A binder for this site on the ribosome hibernation promoting factor of a Verrucomicrobiales bacterium has to satisfy two kinds of chemistry at once. Exposed β-strands and a neighboring helix present nonpolar side chains among charged and polar ones, so covering the former risks burying the latter without hydrogen-bond partners.

The target sequence is: MKLVLSTHKVTLSSALKSHVRHCIEKLDHQETHALKAFVNLERDHTGGSDRKYACTMKIALPGQNVVARDSESDLYAAIDLVTKKIQSQLRKRHNKFKAKNHKQAATAKRALRTMAA

The starting binder is a nanobody: QVQLQESGGGLVQTGGSLRLSCKASGRTFSINEMAWSRQAPGKQREFVASINWLSGTTYYSGSVKGRFTVSRDNAKETVYLQMNDLKPEDSAVYYCAARLAYDFDTGEPPETYWGRGTQVTVSS

Computed backbone of the complex, before any changes:
């Protein structure tokens, strides 16, 4: 999965790059069809100390993209929170796909029984 | 490489309006932010407005706040600057800029690309 990281009023350190890569690798294991990941980190976007850092993350997938945004007082906490939100959206998307496949498989199996009879 | 093409400049009377456009082309995947700057003859280039490509967050200089609006159309890879209530001091060459994100594949630091500019002239 291709990964890009943008910042506004946030220092782009090697530690930050490593943390973002680690979070994206967790998502990559969960969603093998992901094409690209976009991460944006901003400081002081609201002026409030409890929401000092904002993270926006987009995962490009075949069809519709998955996007989440949140803010926290700690930069790494904001990244982790958004990563969890994306993981939840990916699970929901995967579960919906599995349910559709079970219905299609059950219909095909019933149709084959009718034909064989 | 990113290529930027500004359009929409021209001559307008004080109090009038113009809408500038900037279309990005080339390797646009990594664009993180699009911005407008301007430069009048004999003066330094100054920041006007910017928009974050992913979040949509906008920023304005004090001299244009409330009169100018920056917006984007991601599908067309285009940023716009709506300029209202124009004044003679707004006369300048307006430059579009694109700032790239950090790309984990290449490891290269972010780069900024500039357009060739479009002239805006506000008559008294």
């Amino acid at each position: 999965m291709k990964l890009v990281l943008s910042t506004h009023k946030v220092t782009l350190s090697s530690a930050l790059k490593s943390h973002v890569r680690h979070c994206i690798e967790k998502l990559d294991h969960q969603e093998t069809h992901a094409l690209k990941a976009f991460v944006n980190l901003e400081r002081d976007h609201t002026g409030g100390s409890d929401r000092k850092y904002a993270c926006t993350m987009k995962i490009a997938l075949p069809g519709q993209n998955v996007v989440a945004r949140d803010s926290e007082s700690d930069l790494y906490a904001a990244i982790d929170l958004v990563t969890k939100k994306i993981q939840s959206q990916l699970r929901k998307r995967h579960n919906k796909f599995k349910a559709k496949n079970h219905k299609q498989a059950a219909t095909a199996k019933r149709a084959l029984r009718t034909m064989a009879a | 490489q990113v290529q930027l093409q500004e359009s929409g400049g021209g001559l307008v009377q004080t109090g009038g309006s113009l809408r500038l456009s900037c279309k990005a082309s080339g390797r646009t995947f990594s664009i993180n932010e699009m911005a407008w700057s301007r430069q009048a003859p004999g003066k330094q280039r100054e920041f006007v407005a910017s928009i974050n490509w992913l979040s949509g967050t906008t920023y304005y200089s004090g001299s244009v706040k409330g009169r100018f609006t920056v917006s984007r159309d991601n599908a067309k890879e285009t940023v716009y600057l709506q300029m209202n209530d124009l004044k003679p001091e707004d006369s300048a060459v307006y430059y579009c800029a694109a700032r790239l994100a950090y790309d984990f594949d290449t490891g290269e630091p972010p780069e900024t690309y500039w357009g060739r500019g479009t002239q805006v002239t506000v008559s008294s």

Numbering runs sequentially along each chain, without an antibody scheme. Every structure and binding outcome here comes from computation, not measurement. Each candidate is compared with the parent sequence, the best design up to that point.

The first candidate changes the binder's Arg99 to Asn in CDR3, where arginine hydrogen-bonds to the backbone of target Thr7. The prediction is a worse binder. Asn99 makes no lasting contact, probably for lack of reach, and binder Asp105 loses its salt bridge to target Lys2.

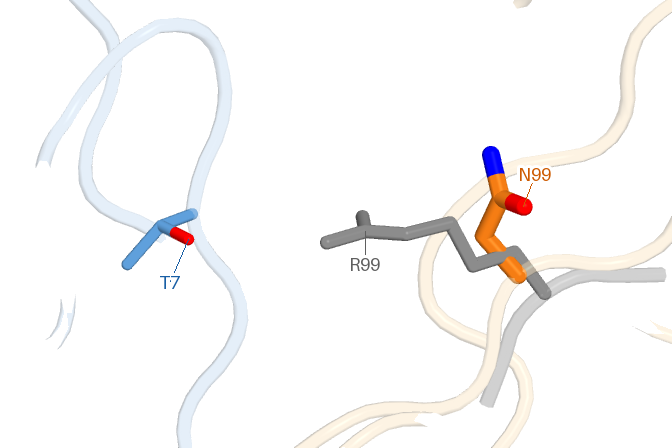
Arg99 to Asn near Thr7, with the old side chain gray, the new one orange and target residues blue. Throughout, dashed lines are the polar contacts of just the one model drawn; only those that persist from model to model count as bonds in the text.

In CDR2, Tyr59 lies against target His8 and hydrogen-bonds to Glu42. Changing Tyr59 to Ser is predicted to be unfavorable for binding. Both contacts disappear: serine has a hydroxyl, but presumably cannot deliver it across the gap.

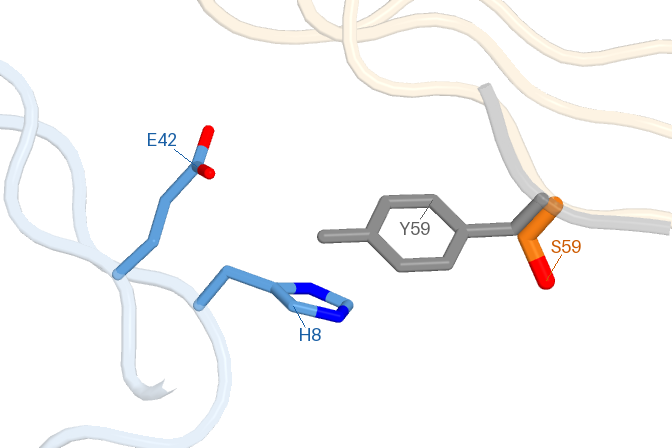
Tyr59 to Ser, with target His8 and Glu42.

The next candidate combines Ser55 to Gln with Asp103 to Trp. Ser55 hydrogen-bonds to target Glu42, while Asp103 pairs with Lys2 and touches Val4. According to the structural model, the pair sharply decreases binding. No reliable arrangement of the complex emerges, and added bulk at either position, or the lost charge, could be responsible.

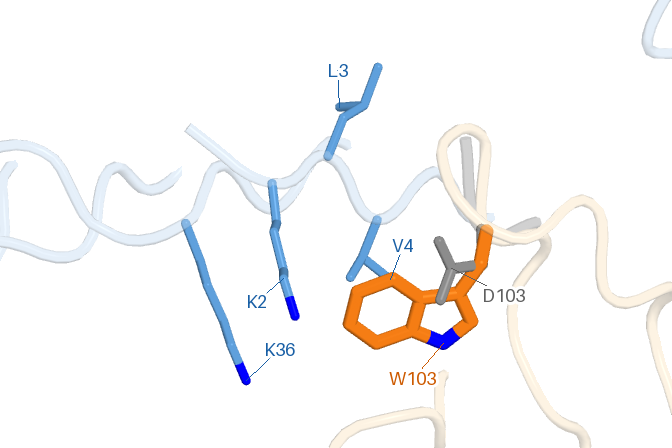
Asp103 to Trp, with target Lys2, Leu3, Val4 and Lys36.

Leu54 in CDR2 nestles among target strand residues Phe38, Val39, Asn40, Thr56 and Lys58. Leu54 to Phe appears to impair predicted binding severely. The binder cannot be placed with confidence, which suggests that a rigid ring fits this patch poorly.

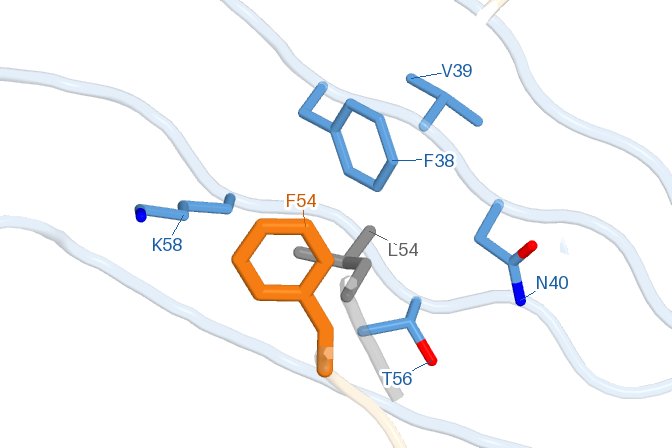
Leu54 to Phe, with target Phe38, Val39, Asn40, Thr56 and Lys58.

Phe104 in CDR3 forms a main-chain hydrogen bond with target Leu3 and lies between strand and helix, against Leu3, Leu5, Lys17, Val20 and Arg21. The predicted effect of Phe104 to Ile is much weaker engagement than in the parent sequence. The complex becomes uncertain, perhaps because a shorter, β-branched side chain cannot fill the ring's place.

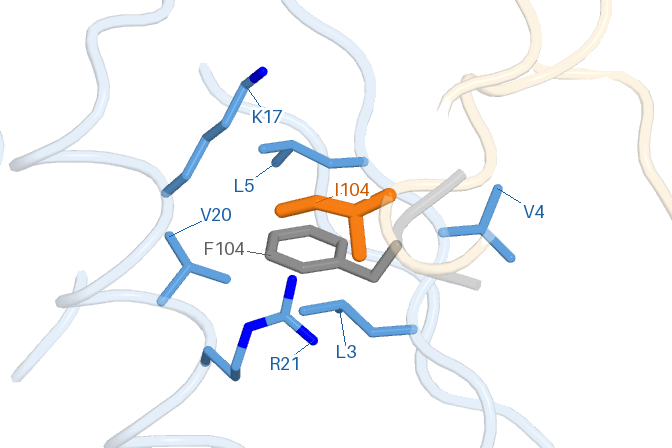
Phe104 to Ile, with target Leu3, Leu5, Lys17, Val20 and Arg21.

Another candidate pairs Phe104 to Ile with Glu111 to Lys, at a CDR3 position with no persistent target contact. From what the model says, this likely diminishes binding greatly. Again there is no dependable structure, so the charge reversal offers no evident rescue.

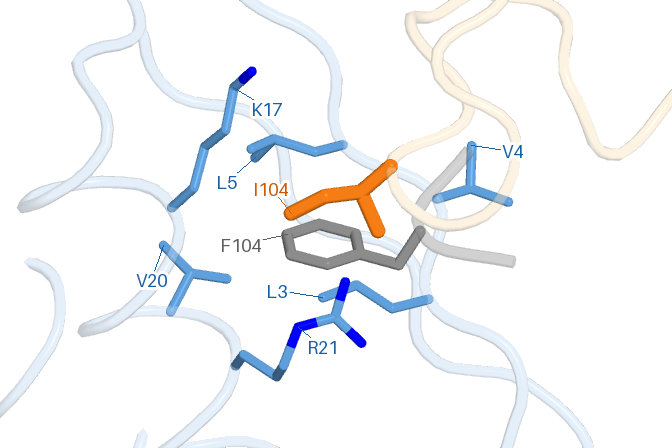
Phe104 to Ile, with target strand residues Leu3 to Leu5 and helix residues Lys17, Val20 and Arg21.

Next come Phe29 to Trp and Phe104 to Tyr together. Phe29, in CDR1, rests against target Lys2, Val4 and Lys36, while Phe104 spans strand and helix. The prediction is a better binder, and it becomes the parent sequence. Trp29 keeps Lys2 and Val4 but leaves Lys36. Tyr104 gives up Val20, retains the other contacts and adds a hydrogen bond to the Lys17 backbone, while binder Asn32 gains one to target Ser6. The added polar bonds plausibly help, but neither replacement can be credited alone.

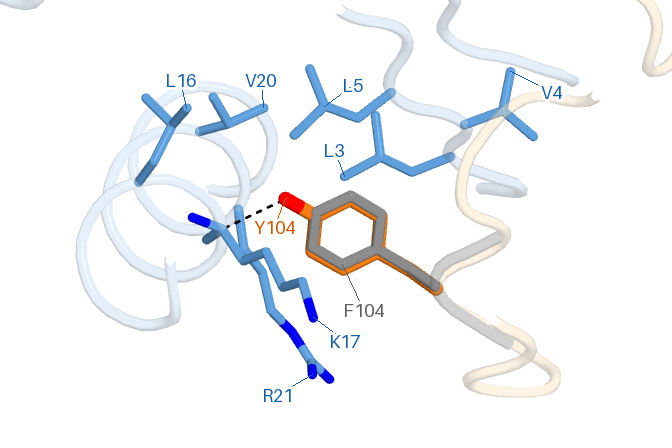
Phe104 to Tyr, with target Leu3, Leu5, Leu16, Lys17, Val20 and Arg21.

Tyr104 to Leu with Asp105 to Asn alters both that ring and the neighboring salt bridge to target Lys2. The combination is computed to be unfavorable for binding. Leu104 keeps the main-chain bond to Leu3 and touches Leu3, Leu5 and Lys17, while Asn105 merely leans on Lys2. New hydrogen bonds form to target Arg21, Leu3 and Lys17, but seemingly do not repay the loss of ring and charge.

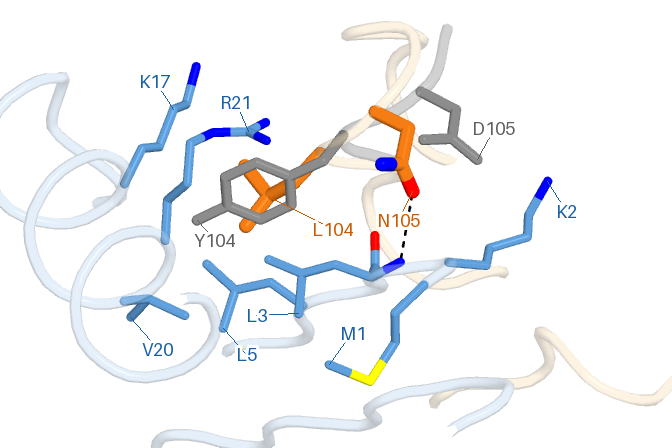
Tyr104 to Leu and Asp105 to Asn, with target Lys2, Leu3, Leu5, Lys17 and Arg21.

Tyr59 to Glu is tried with Ala101 to Val, replacing the partner of target His8 and Glu42 and a small CDR3 residue against Val4 and Ser6. According to the structural model, binding decreases greatly. The nanobody docks differently, with Glu59 grazing target Arg113 and Val101 touching Val67. Repulsion from Glu42 or crowding at the strand could disfavor the original position.

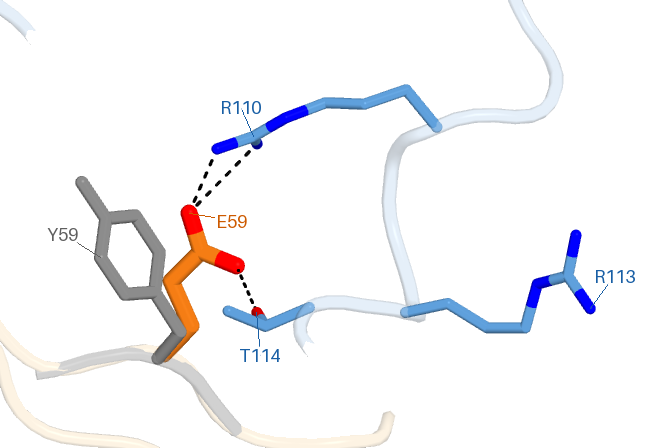
Tyr59 to Glu near target Arg110, Arg113 and Thr114, with the old binder laid onto the new pose.

Tyr59 to Phe keeps the ring that meets target His8 and removes the hydroxyl that bonds to Glu42. This appears to impair predicted binding severely. No trustworthy complex results, suggesting that the hydroxyl matters, although the contacts do not explain why serine cost less in the earlier parent sequence.

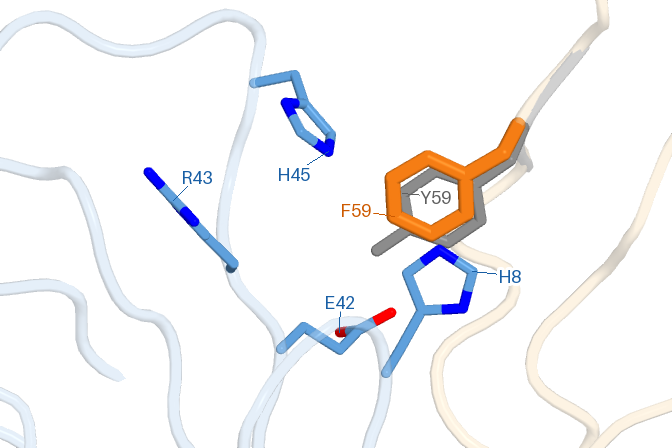
Tyr59 to Phe laid onto the earlier design's pose, with target His8, Glu42, Arg43 and His45.

Ser30 to Asn changes a CDR1 residue with no regular target contact. Predicted engagement improves on the parent sequence, and the replacement is carried forward. Asn30 only brushes target Val4, but binder Trp29 now reaches Phe38, so the benefit may come indirectly from how the loop sits.

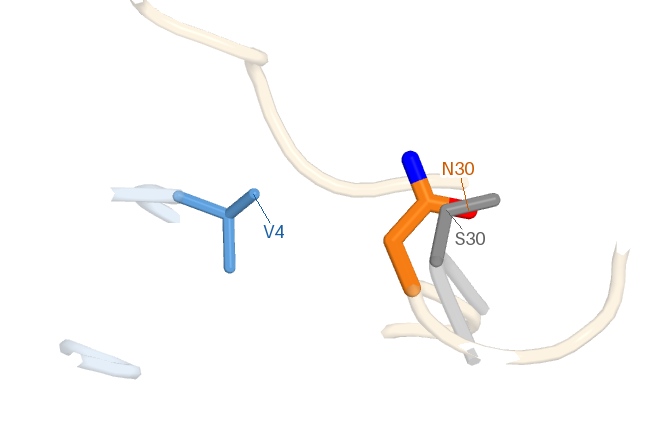
Ser30 to Asn, with target Val4.

Asn52 in CDR2 hydrogen-bonds to target Asn40 and lies against Glu42. From what the model says, Asn52 to Ile likely enhances binding, and it joins the parent sequence. Ile52 gives up the hydrogen bond but contacts His8 as well as Glu42, and binder Leu54 gains contact with Val39. Snug nonpolar contact seems worth more here than the amide's bond.

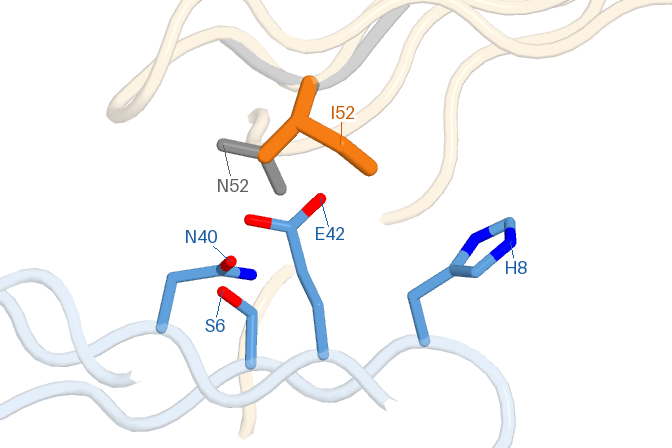
Asn52 to Ile, with target Ser6, His8, Asn40 and Glu42.

Arg99 to His replaces a residue that now only skims target Thr7. The prediction is a worse binder. His99 stays clear of the target, and despite gains elsewhere, binder Ala101 and Asp103 lose Val4 and Trp29 loses Lys2. As with asparagine, the changes spread, hinting that arginine helps position CDR3.

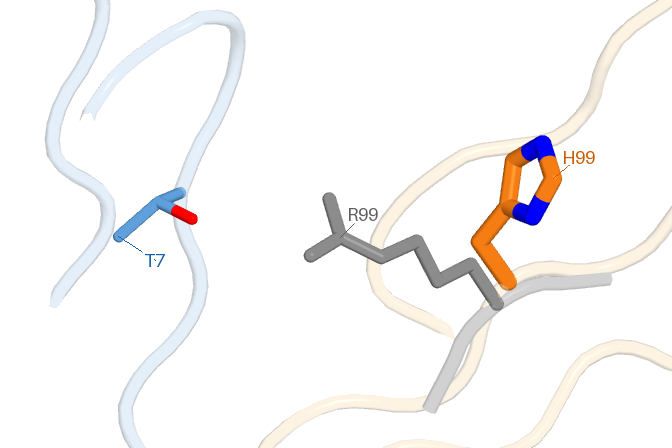
Arg99 to His, with target Thr7.

Thr57 to Leu is combined with Tyr59 to Arg. Thr57 hydrogen-bonds to target Glu42 and Arg69, and Tyr59 engages His8 and Glu42. The pair is predicted to be strongly unfavorable for binding. No well-defined complex is found. Removing both hydroxyls probably disrupts the network around Glu42, though the separate costs are unknown.

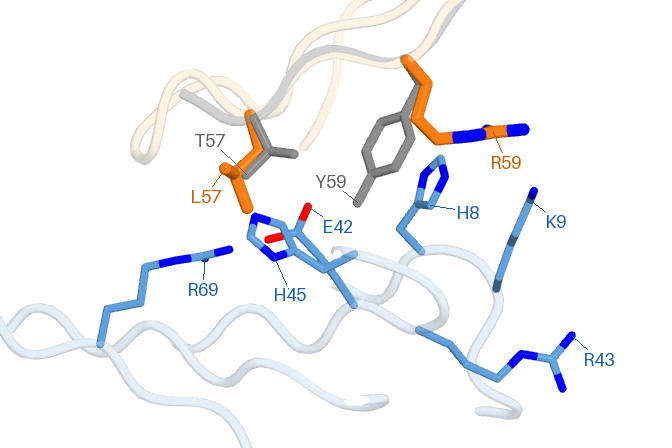
Tyr59 to Arg and Thr57 to Leu laid onto the earlier design's pose, with target His8, Lys9, Glu42 and Arg69.

Leu54 to Trp enlarges the residue seated among target Phe38, Val39, Asn40, Thr56 and Lys58. According to the structural model, this greatly decreases binding. Trp54 keeps these neighbors except Lys58, but binder Ile52 and Ser55 both lose Glu42, and Ser55 also leaves Thr56. The ring probably displaces the loop, consistent with the phenylalanine result.

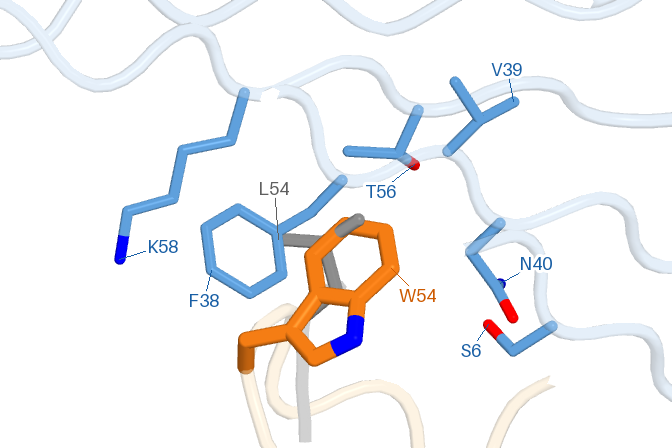
Leu54 to Trp, with target Ser6, Phe38, Val39, Asn40, Thr56 and Lys58.

Asn32 in CDR1 touches and hydrogen-bonds to target Ser6. Asn32 to Ile appears to impair predicted binding severely. The binder's placement becomes unreliable, perhaps because the serine hydroxyl would be covered without a partner. The same exchange can thus fare very differently at positions 32 and 52.

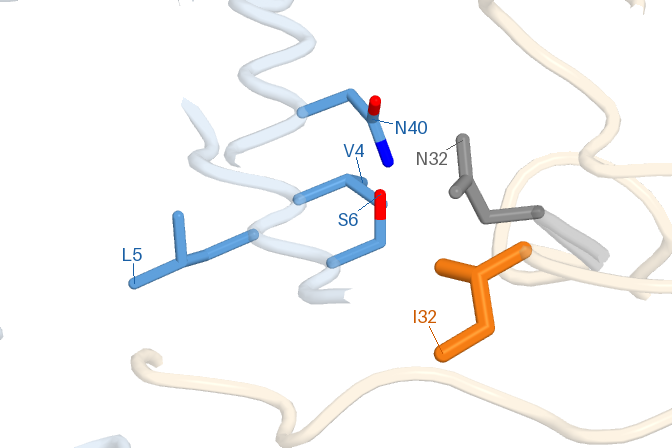
Asn32 to Ile, with target Val4, Leu5, Ser6 and Asn40.

Asn30 to Leu and Tyr59 to Lys together replace a residue that now lacks stable contact and the partner of target His8 and Glu42. Predicted engagement falls far below that of the parent sequence. Leu30 reaches target Val4, but Lys59 loses tyrosine's contacts and sits near the like-charged target Lys9. Binder Asn32 also loses its bond to Ser6. Charge repulsion may contribute, though neither replacement is isolated.

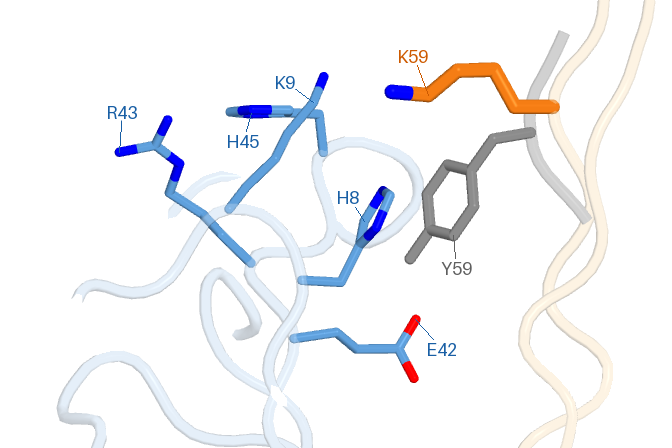
Tyr59 to Lys, with target His8, Lys9, Glu42, Arg43 and His45.

The best design overall carries Phe29 to Trp, Ser30 to Asn, Asn52 to Ile and Phe104 to Tyr. It has a confidently modelled interface and is predicted to bind far better than the starting nanobody.

Its sequence is: QVQLQESGGGLVQTGGSLRLSCKASGRTWNINEMAWSRQAPGKQREFVASIIWLSGTTYYSGSVKGRFTVSRDNAKETVYLQMNDLKPEDSAVYYCAARLAYDYDTGEPPETYWGRGTQVTVSS

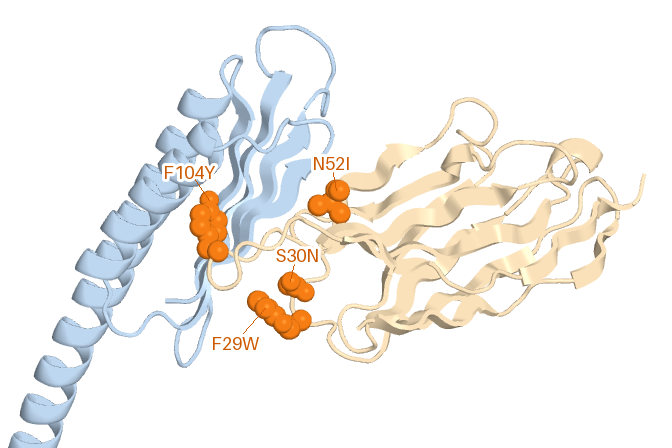
The whole final complex, with the target pale blue, the binder pale orange and side chains that differ from the start as orange spheres.

Against this target, the predictions favor a CDR3 whose Tyr102 and Tyr104 pair through their main chains with target Leu5 and Leu3. Position 104 suits an aromatic ring between strand and helix, and the best design keeps Ala101 small, Asp105 paired with target Lys2, and Arg99 in place. In CDR1, the favored combination is aromatic Trp29 over target Lys2 and Val4, Asn30 beside it, and polar Asn32 facing Ser6.

In CDR2, the predictions favor aliphatic Ile52 and Leu54, with the hydroxyl-bearing Ser55, Thr57 and Tyr59 gathered around target Glu42. They disfavor rings at binder position 54, isoleucine at 32 or 104, shorter residues at 99, and every substitute tried for Tyr59, although the charged ones appear only alongside other replacements.